Side-chain replacements in a minibinder against a Corynebacterium cupin

The target is a cupin domain-containing protein from Corynebacterium.

Target sequence: MDTNSPDTFGAPQRSAGTFTLFDAASAAPEPRPERPAPSAARYLEGDGANLILFTFAPGQRLLEHKAAHPITLQCIEGELLLQCQGETHLLRPGMVAHLTELLPHAVTCEESSSGAKLLLTMLTGERHQ

Starting minibinder sequence: MKMTLEELKEMFEEIKALLLRKAREQGDEEAEQELIEFEIVFEQFIAQIEDADEEEDEEEVEIWIEFLYNDLYSFYVKFIRKYRNR

Backbone model:
């Protein structure tokens, strides 16, 4: 018998959810400076979002591509260059870029830098089409 | 569902052959150029996947395969819709 009724607890309970907390800077993957592209690790495959961390060594580039979902890009550590719509933007910690799905973009860590860490949040949502 | 790297390579070659044939049949030089440019990016991602696979990082391989599959599918759909309307 279910003992959790509205009369017992007052206002209707919201459904149970999950809670995840992590330190993006310390959880980022080890750099692989011999590669042309950053190393990547997935730290959350959750309901509505996927969180992926990239670690860039100097000179590495995430080549121009399109994400199938809207995304946000946040530099967690260091500095990165974000190329989108014909312009180059400096992405420093605290800045957040939001891109709609299929918008071409590329991210570059300059040769002169000491490296960088990027958090990509893929906004997967519940797709009912 | 997970694709293997080899399945993805095979899918790309089939799509490439199809799209190139259709672009040539219609004299669509812009589409041929777009296919060439996409192939360059595709091969660079393949190299990234192969590097991660050599290091036995299965999770990283899955991430890059997912990125590449989404790009390939989007490119394919764009061209199929283009030629279905001609």

All structures and effects described here were computed by a structure prediction model rather than measured, and real binding may differ.

Candidate 1. Ile63→Met, in the binder's third helix, weakened the modelled interaction, and the starting sequence remained the working design. Neither version could be placed reliably on the target, so there were no contacts to explain why the longer, more flexible side chain fared worse.

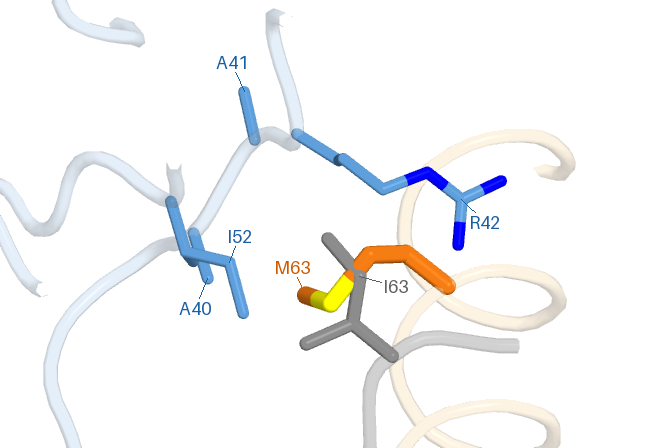
Ile63→Met beside target Ala40, Ala41, Arg42 and Ile52, with the old side chain in gray, the new one in orange and target residues in blue. These views use one predicted model apiece and draw its polar contacts as dashes; the text counts only contacts that most of the models share.

Candidate 2. Ile63→Leu left predicted binding about the same and was not kept. Leucine matches isoleucine in size and hydrophobicity but branches farther from the backbone. The binder's position on the target remained uncertain, so this said little about what the site preferred.

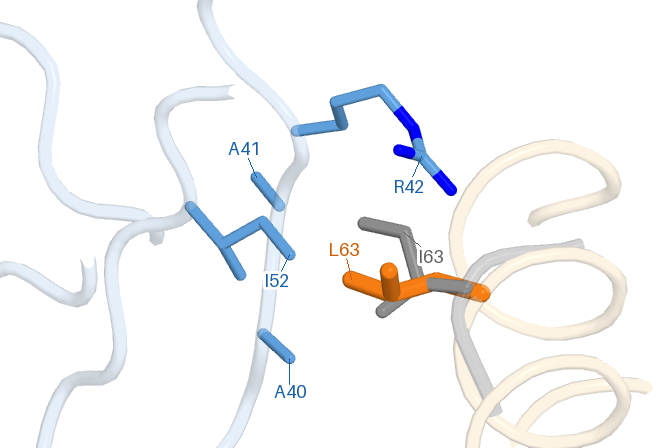
Ile63→Leu with target Ala40, Ala41, Arg42 and Ile52.

Candidate 3. Phe67→Leu, one turn along the same helix, made no real difference to the modelled interaction. The original phenylalanine had no dependable placement, whereas the smaller leucine settled against Phe54 on a target strand. That hydrophobic contact brought no clear gain, and the working design was unchanged.

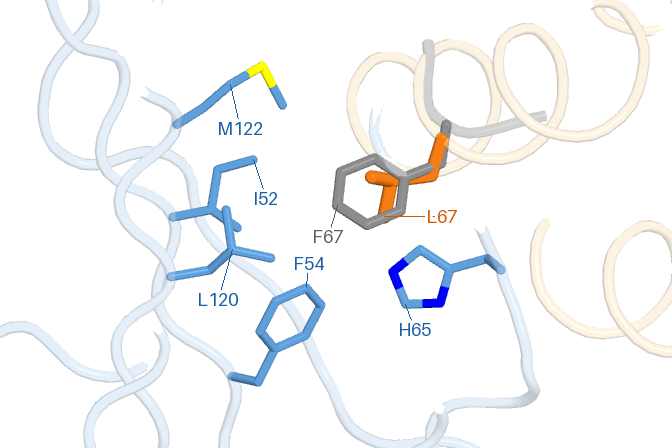
Phe67→Leu with target Ile52, Phe54, His65, Leu120 and Met122.

Candidate 4. With Asp51→Glu/Asp71→Ser, predicted binding stayed roughly level. The binder could now be placed, but Glu51 in its second helix lay near the like charge of target Glu34, and Ser71 in its third only grazed target Glu64 and His65. Neither arrangement offered much attraction, and the pair was set aside.

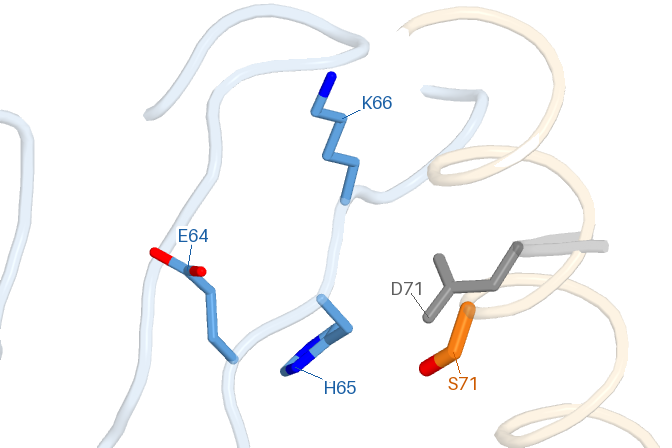
Asp71→Ser with target Glu64, His65 and Lys66.

Candidate 5. Phe45→Tyr, in the second helix, had no appreciable effect on the modelled interaction and was not carried forward. The replacement preserved the aromatic ring and added a hydroxyl group. As before the change, the binder had no well-defined position, so the hydroxyl could not be assigned a partner.

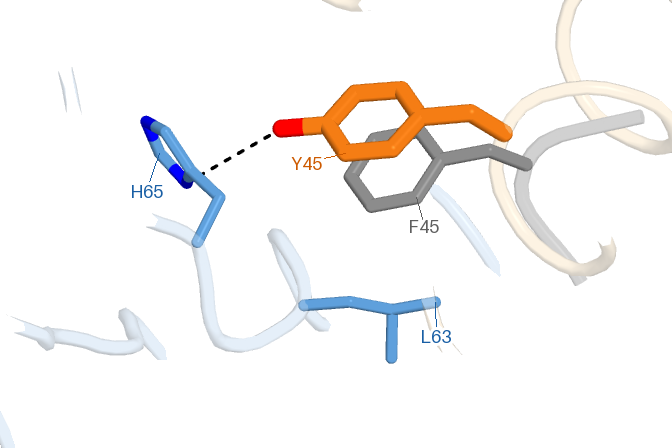
Phe45→Tyr with target Leu63 and His65.

Candidate 6. Phe67→His was predicted to bind worse than the working design and was dropped. No trustworthy complex emerged with either ring. Histidine is more polar than phenylalanine and may have been a poor match for target Phe54, which leucine had reached from this position in candidate 3.

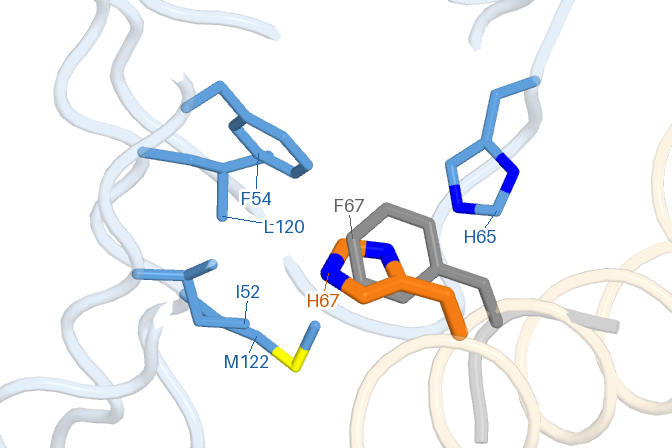
Phe67→His with target Ile52, Phe54, His65, Leu120 and Met122.

Candidate 7. Glu60→Asp, early in the third helix, made the modelled interaction weaker, so glutamate stayed. Aspartate carries the same charge on a shorter side chain and is less favorable in a helix. Either property could have mattered, but the placement was too uncertain in both versions to tell.

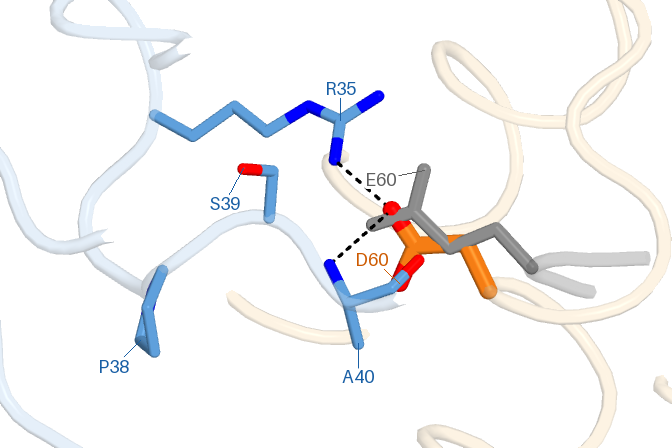
Glu60→Asp with target Arg35, Pro38, Ser39 and Ala40.

Candidate 8. Phe67→Leu/Asn70→Asp was predicted to bind far better and became the working design. The previously unplaced binder now rested Leu67 against target Phe54 and Asp70 against Ala68 in a target loop. Since Leu67 alone had been neutral in candidate 3, the gain evidently needed Asp70, although whether aspartate would have sufficed alone was not tested. Its negative charge may have suited a loop containing target Lys66 and His69, but the observed contacts did not fully explain so large a change.

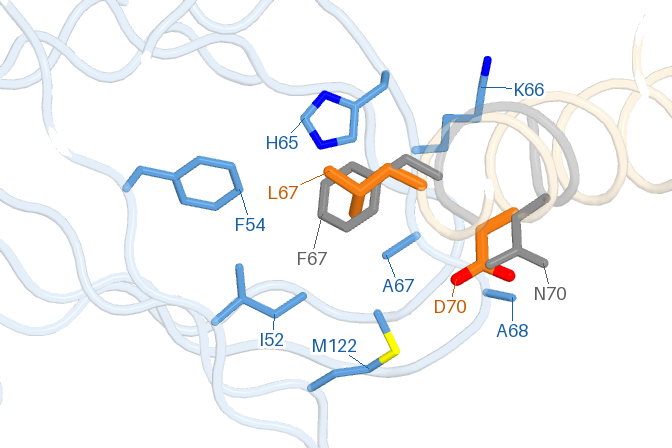
Phe67→Leu/Asn70→Asp with target Ile52, Phe54, His65, Lys66, Ala67, Ala68 and Met122.

Candidate 9. Phe45→Leu/Asp71→Ser greatly weakened the modelled interaction and was discarded. Binder Phe45 had lain against target Leu62, Leu63 and His65, whereas leucine made no lasting contact. Asp71 had rested on target His65 and hydrogen-bonded to the backbone of target Lys66, while serine merely brushed them. Binder Gln48 and Glu60 also lost their packing against target Leu63 and Ala40, respectively. Both smaller side chains gave up contacts, so the loss could not be assigned to either.

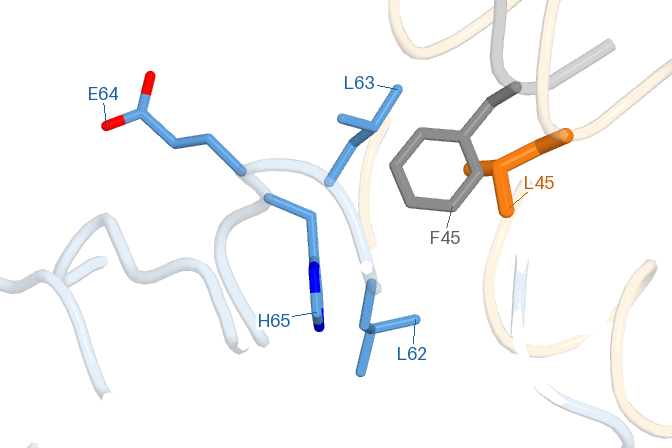
Phe45→Leu with target Leu62, Leu63, Glu64 and His65.

Candidate 10. For Leu67→Asn/Asp71→Asn, predicted binding was much worse, and the working design stood. The binder lost its defined position, along with the contact of Leu67 with target Phe54 and those of Asp71 with target His65 and Lys66. One replacement put a polar amide in place of a hydrophobic group and the other removed a charge; either could have been costly.

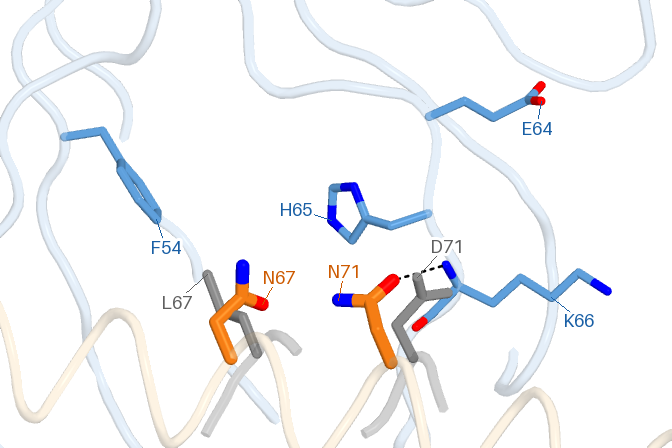
Leu67→Asn/Asp71→Asn with target Phe54, Glu64, His65 and Lys66.

Candidate 11. Asp57→Gln/Trp64→Lys made the modelled interaction far weaker and was not adopted. Asp57, in a binder loop, had no persistent partner on the target. Trp64, in the third helix, had covered a nonpolar patch formed by target Pro38, Ala40, Phe54 and Leu62. After the change, no reliable placement remained. Exchanging that broad ring for a slender, charged lysine was the likelier cause, though the replacements were not tested separately.

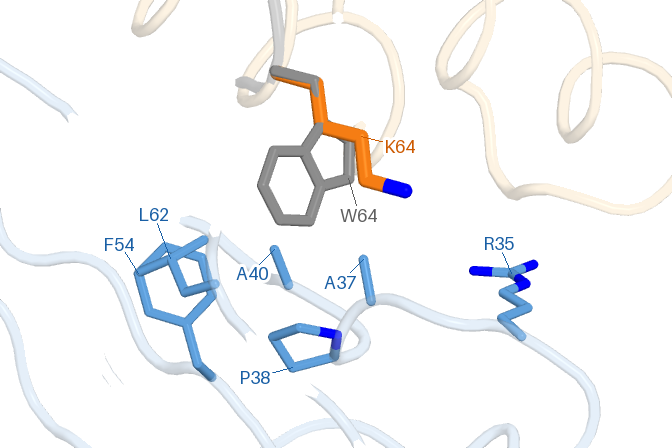
Trp64→Lys with target Arg35, Ala37, Pro38, Ala40, Phe54 and Leu62.

Candidate 12. Glu60→Phe was predicted to bind much worse, and glutamate was retained. In the working design it formed a salt bridge with target Arg35, lay against target Ala40 and hydrogen-bonded to that residue's backbone. A phenyl ring can supply neither polar interaction, which probably explained why the complex became ill-defined.

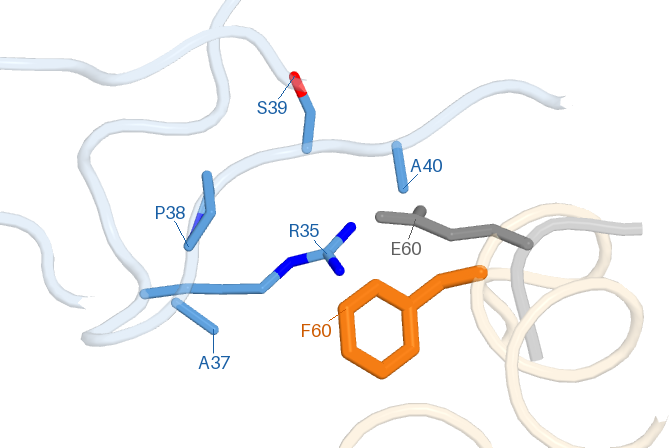
Glu60→Phe with target Arg35, Ala37, Pro38, Ser39 and Ala40.

Candidate 13. With Gln44→Ser/Phe45→Trp, both in the second helix, the modelled interaction got weaker, and neither replacement was kept. Ser44 only skimmed target Leu63, as glutamine had. Trp45 preserved the contacts with target Leu62, Leu63 and His65 and added a hydrogen bond to the backbone of target Glu64. The contacts therefore did not account for the decline, and they showed that an extra hydrogen bond need not improve a design.

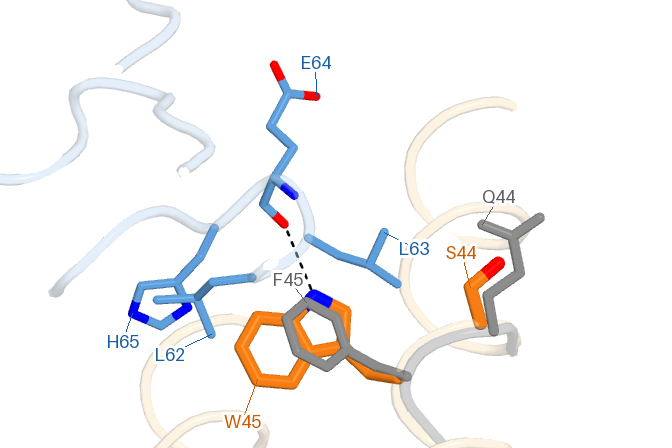
Gln44→Ser/Phe45→Trp with target Leu62, Leu63, Glu64 and His65.

Candidate 14. Ile63→Val sharply weakened the modelled interaction and was rejected. Isoleucine had spanned Ala40, Ala41, Arg42 and Ile52 on the target's strands; valine, one carbon smaller, no longer reached Ala40. Binder Leu67 gained contact with target Ile52, but binder Ser74 lost its packing on target Lys66, and binder Lys78 drew near that like charge. Together with the earlier methionine and leucine results, this suggested a need for a branched side chain of isoleucine's size.

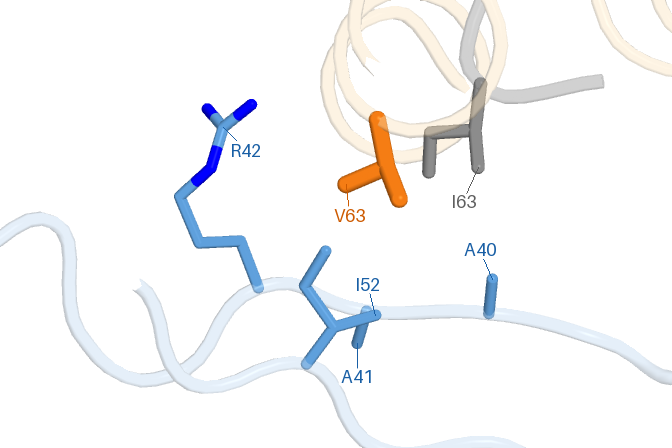
Ile63→Val with target Ala40, Ala41, Arg42 and Ile52.

Candidate 15. Glu60→Val left the binder predicted to bind far worse, so the working design was unchanged. The salt bridge to target Arg35 and the hydrogen bond to target Ala40 disappeared along with any dependable placement. Since aspartate and phenylalanine had also fared worse, the position appeared to need both the charge and the reach of glutamate.

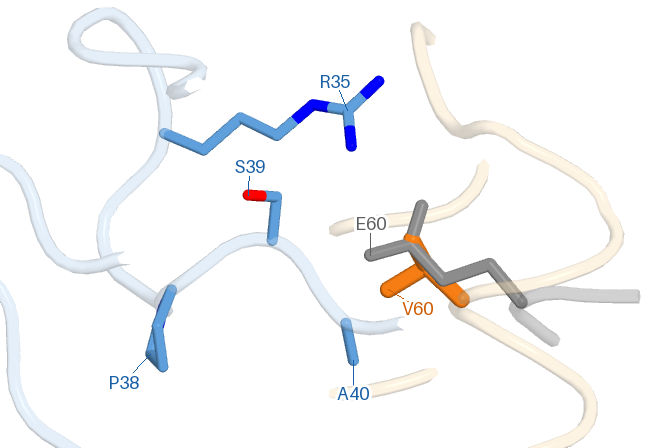
Glu60→Val with target Arg35, Pro38, Ser39 and Ala40.

Candidate 16. Val41→Asp, in the second helix, produced a much weaker modelled interaction and was abandoned. Valine had only lightly touched target Leu63 and Glu64, but aspartate brought a negative charge close to that glutamate. Packing was also lost between binder Phe45 and target Leu63, binder Gln48 and target Pro36, and binder Ser74 and target Lys66. Repulsion at the edge of the interface may thus have disturbed contacts well beyond it.

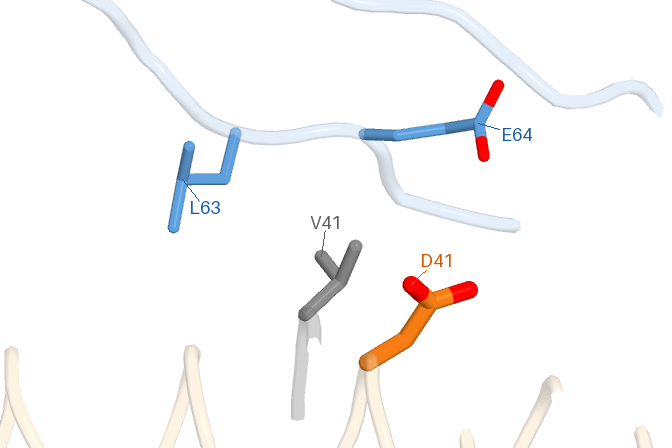
Val41→Asp with target Leu63 and Glu64.

Candidate 17. Asp71→Gly was predicted to bind much worse and was not retained. The contact with target His65 and the hydrogen bond to the backbone of target Lys66 gave way to a faint touch on Lys66. Binder Gln44 gained packing on target Leu63 and binder Glu66 a hydrogen bond to target Asn50, but binder Gln48 left target Pro36 and Leu63, and binder Lys78 approached target Lys66. Asp71 seemed to anchor this loop once the binder was well seated, although glycine may also have loosened the helix.

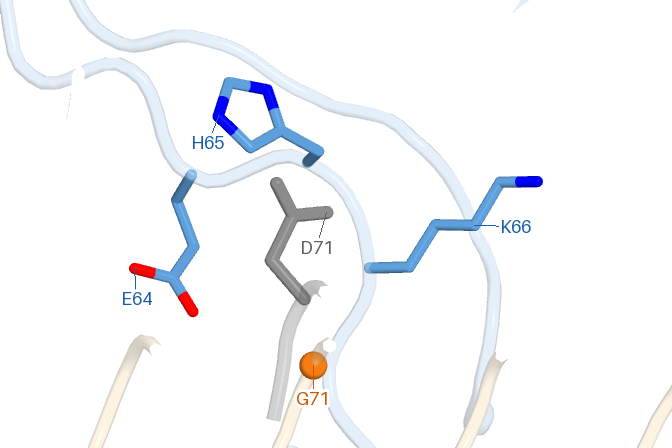
Asp71→Gly with target Glu64, His65 and Lys66.

Candidate 18. Lys78→Leu, late in the third helix, strengthened the modelled interaction, and this candidate became the working design. Lysine had made only glancing contact with target Lys66, Leu102 and Pro104, whereas leucine nestled against Lys66 and Leu102. Binder Asp70 also gained a hydrogen bond to target His69, and binder Phe75 came to rest on target Lys66. Leucine probably helped by removing a positive charge near the target's lysine while offering nonpolar surface to its hydrocarbon stem and to Leu102.

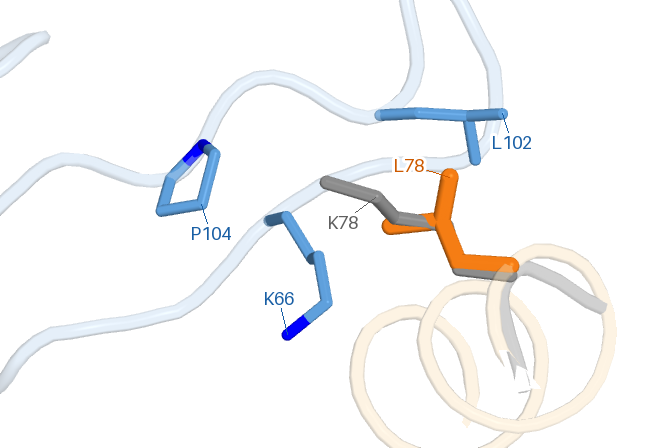
Lys78→Leu with target Lys66, Leu102 and Pro104.

Candidate 19. Gln44→Met/Gln48→Met, in the second helix, made predicted binding far worse and was discarded. Met44 sat more firmly on target Leu63 than glutamine had, but Met48 kept only target Ala37, giving up Pro36 and Leu63. On the third helix, Asp70 lost its hydrogen bond to target His69, while Asp71 lost its salt bridge and Phe75 its packing with target Lys66. The pair may have shifted the whole binder, and their separate effects were unknown.

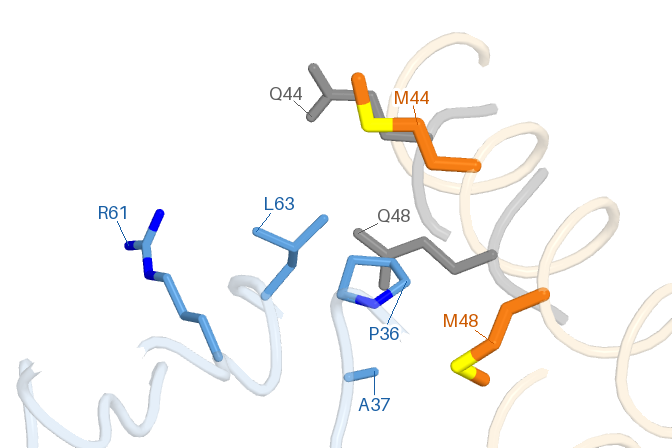
Gln44→Met/Gln48→Met with target Pro36, Ala37, Arg61 and Leu63.

The best design overall was candidate 18, carrying Phe67→Leu/Asn70→Asp/Lys78→Leu. It was predicted to bind far better than the starting sequence, with a confidently modelled interface.

Final sequence: MKMTLEELKEMFEEIKALLLRKAREQGDEEAEQELIEFEIVFEQFIAQIEDADEEEDEEEVEIWIELLYDDLYSFYVLFIRKYRNR

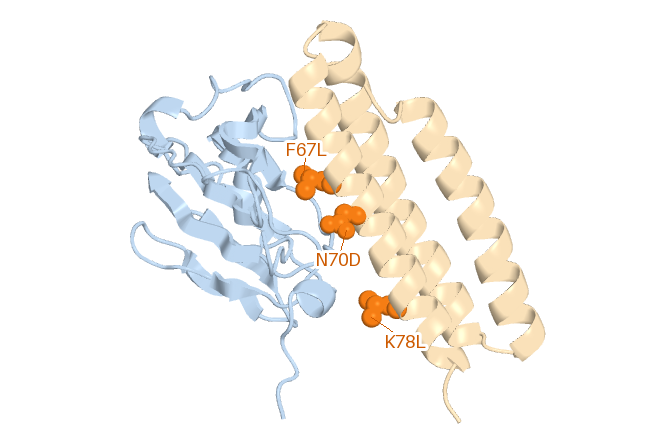
The whole final complex, with the target in pale blue, the binder in pale orange and side chains that differ from the start as orange spheres.

Against the target's strands, the predictions favored a fitted hydrophobic face on the binder's third helix: Ile63 over target Ala40 and Ile52, the broad ring of Trp64 over target Pro38, Phe54 and Leu62, and Leu67 against target Phe54 and Met122. Acidic side chains bordered this face, with binder Glu60 reaching target Arg35 and the Ala40 backbone. Binder Glu55 paired with target Arg32 and Arg35, and binder Glu66 with target Arg42, though neither was varied.

Along the target loop from Leu63 to His69, the predictions favored aspartates at binder positions 70 and 71, to engage target His69 and Lys66, and a nonpolar leucine at position 78, between target Lys66 and Leu102. Binder Tyr73, Ser74 and Phe75, also never varied, added packing there, with Ser74 hydrogen-bonding to the loop's backbone. From the second helix, the aromatic Phe45 covered target Leu62, Leu63 and His65, while Gln48 lay against target Pro36, Ala37 and Leu63.

The predictions argued against shortening Ile63, Glu60 or Asp71, exchanging Glu60 for a hydrophobic residue, or putting polar groups into the hydrophobic face. They also disfavored a negative charge near target Glu64 and a positive one near target Lys66.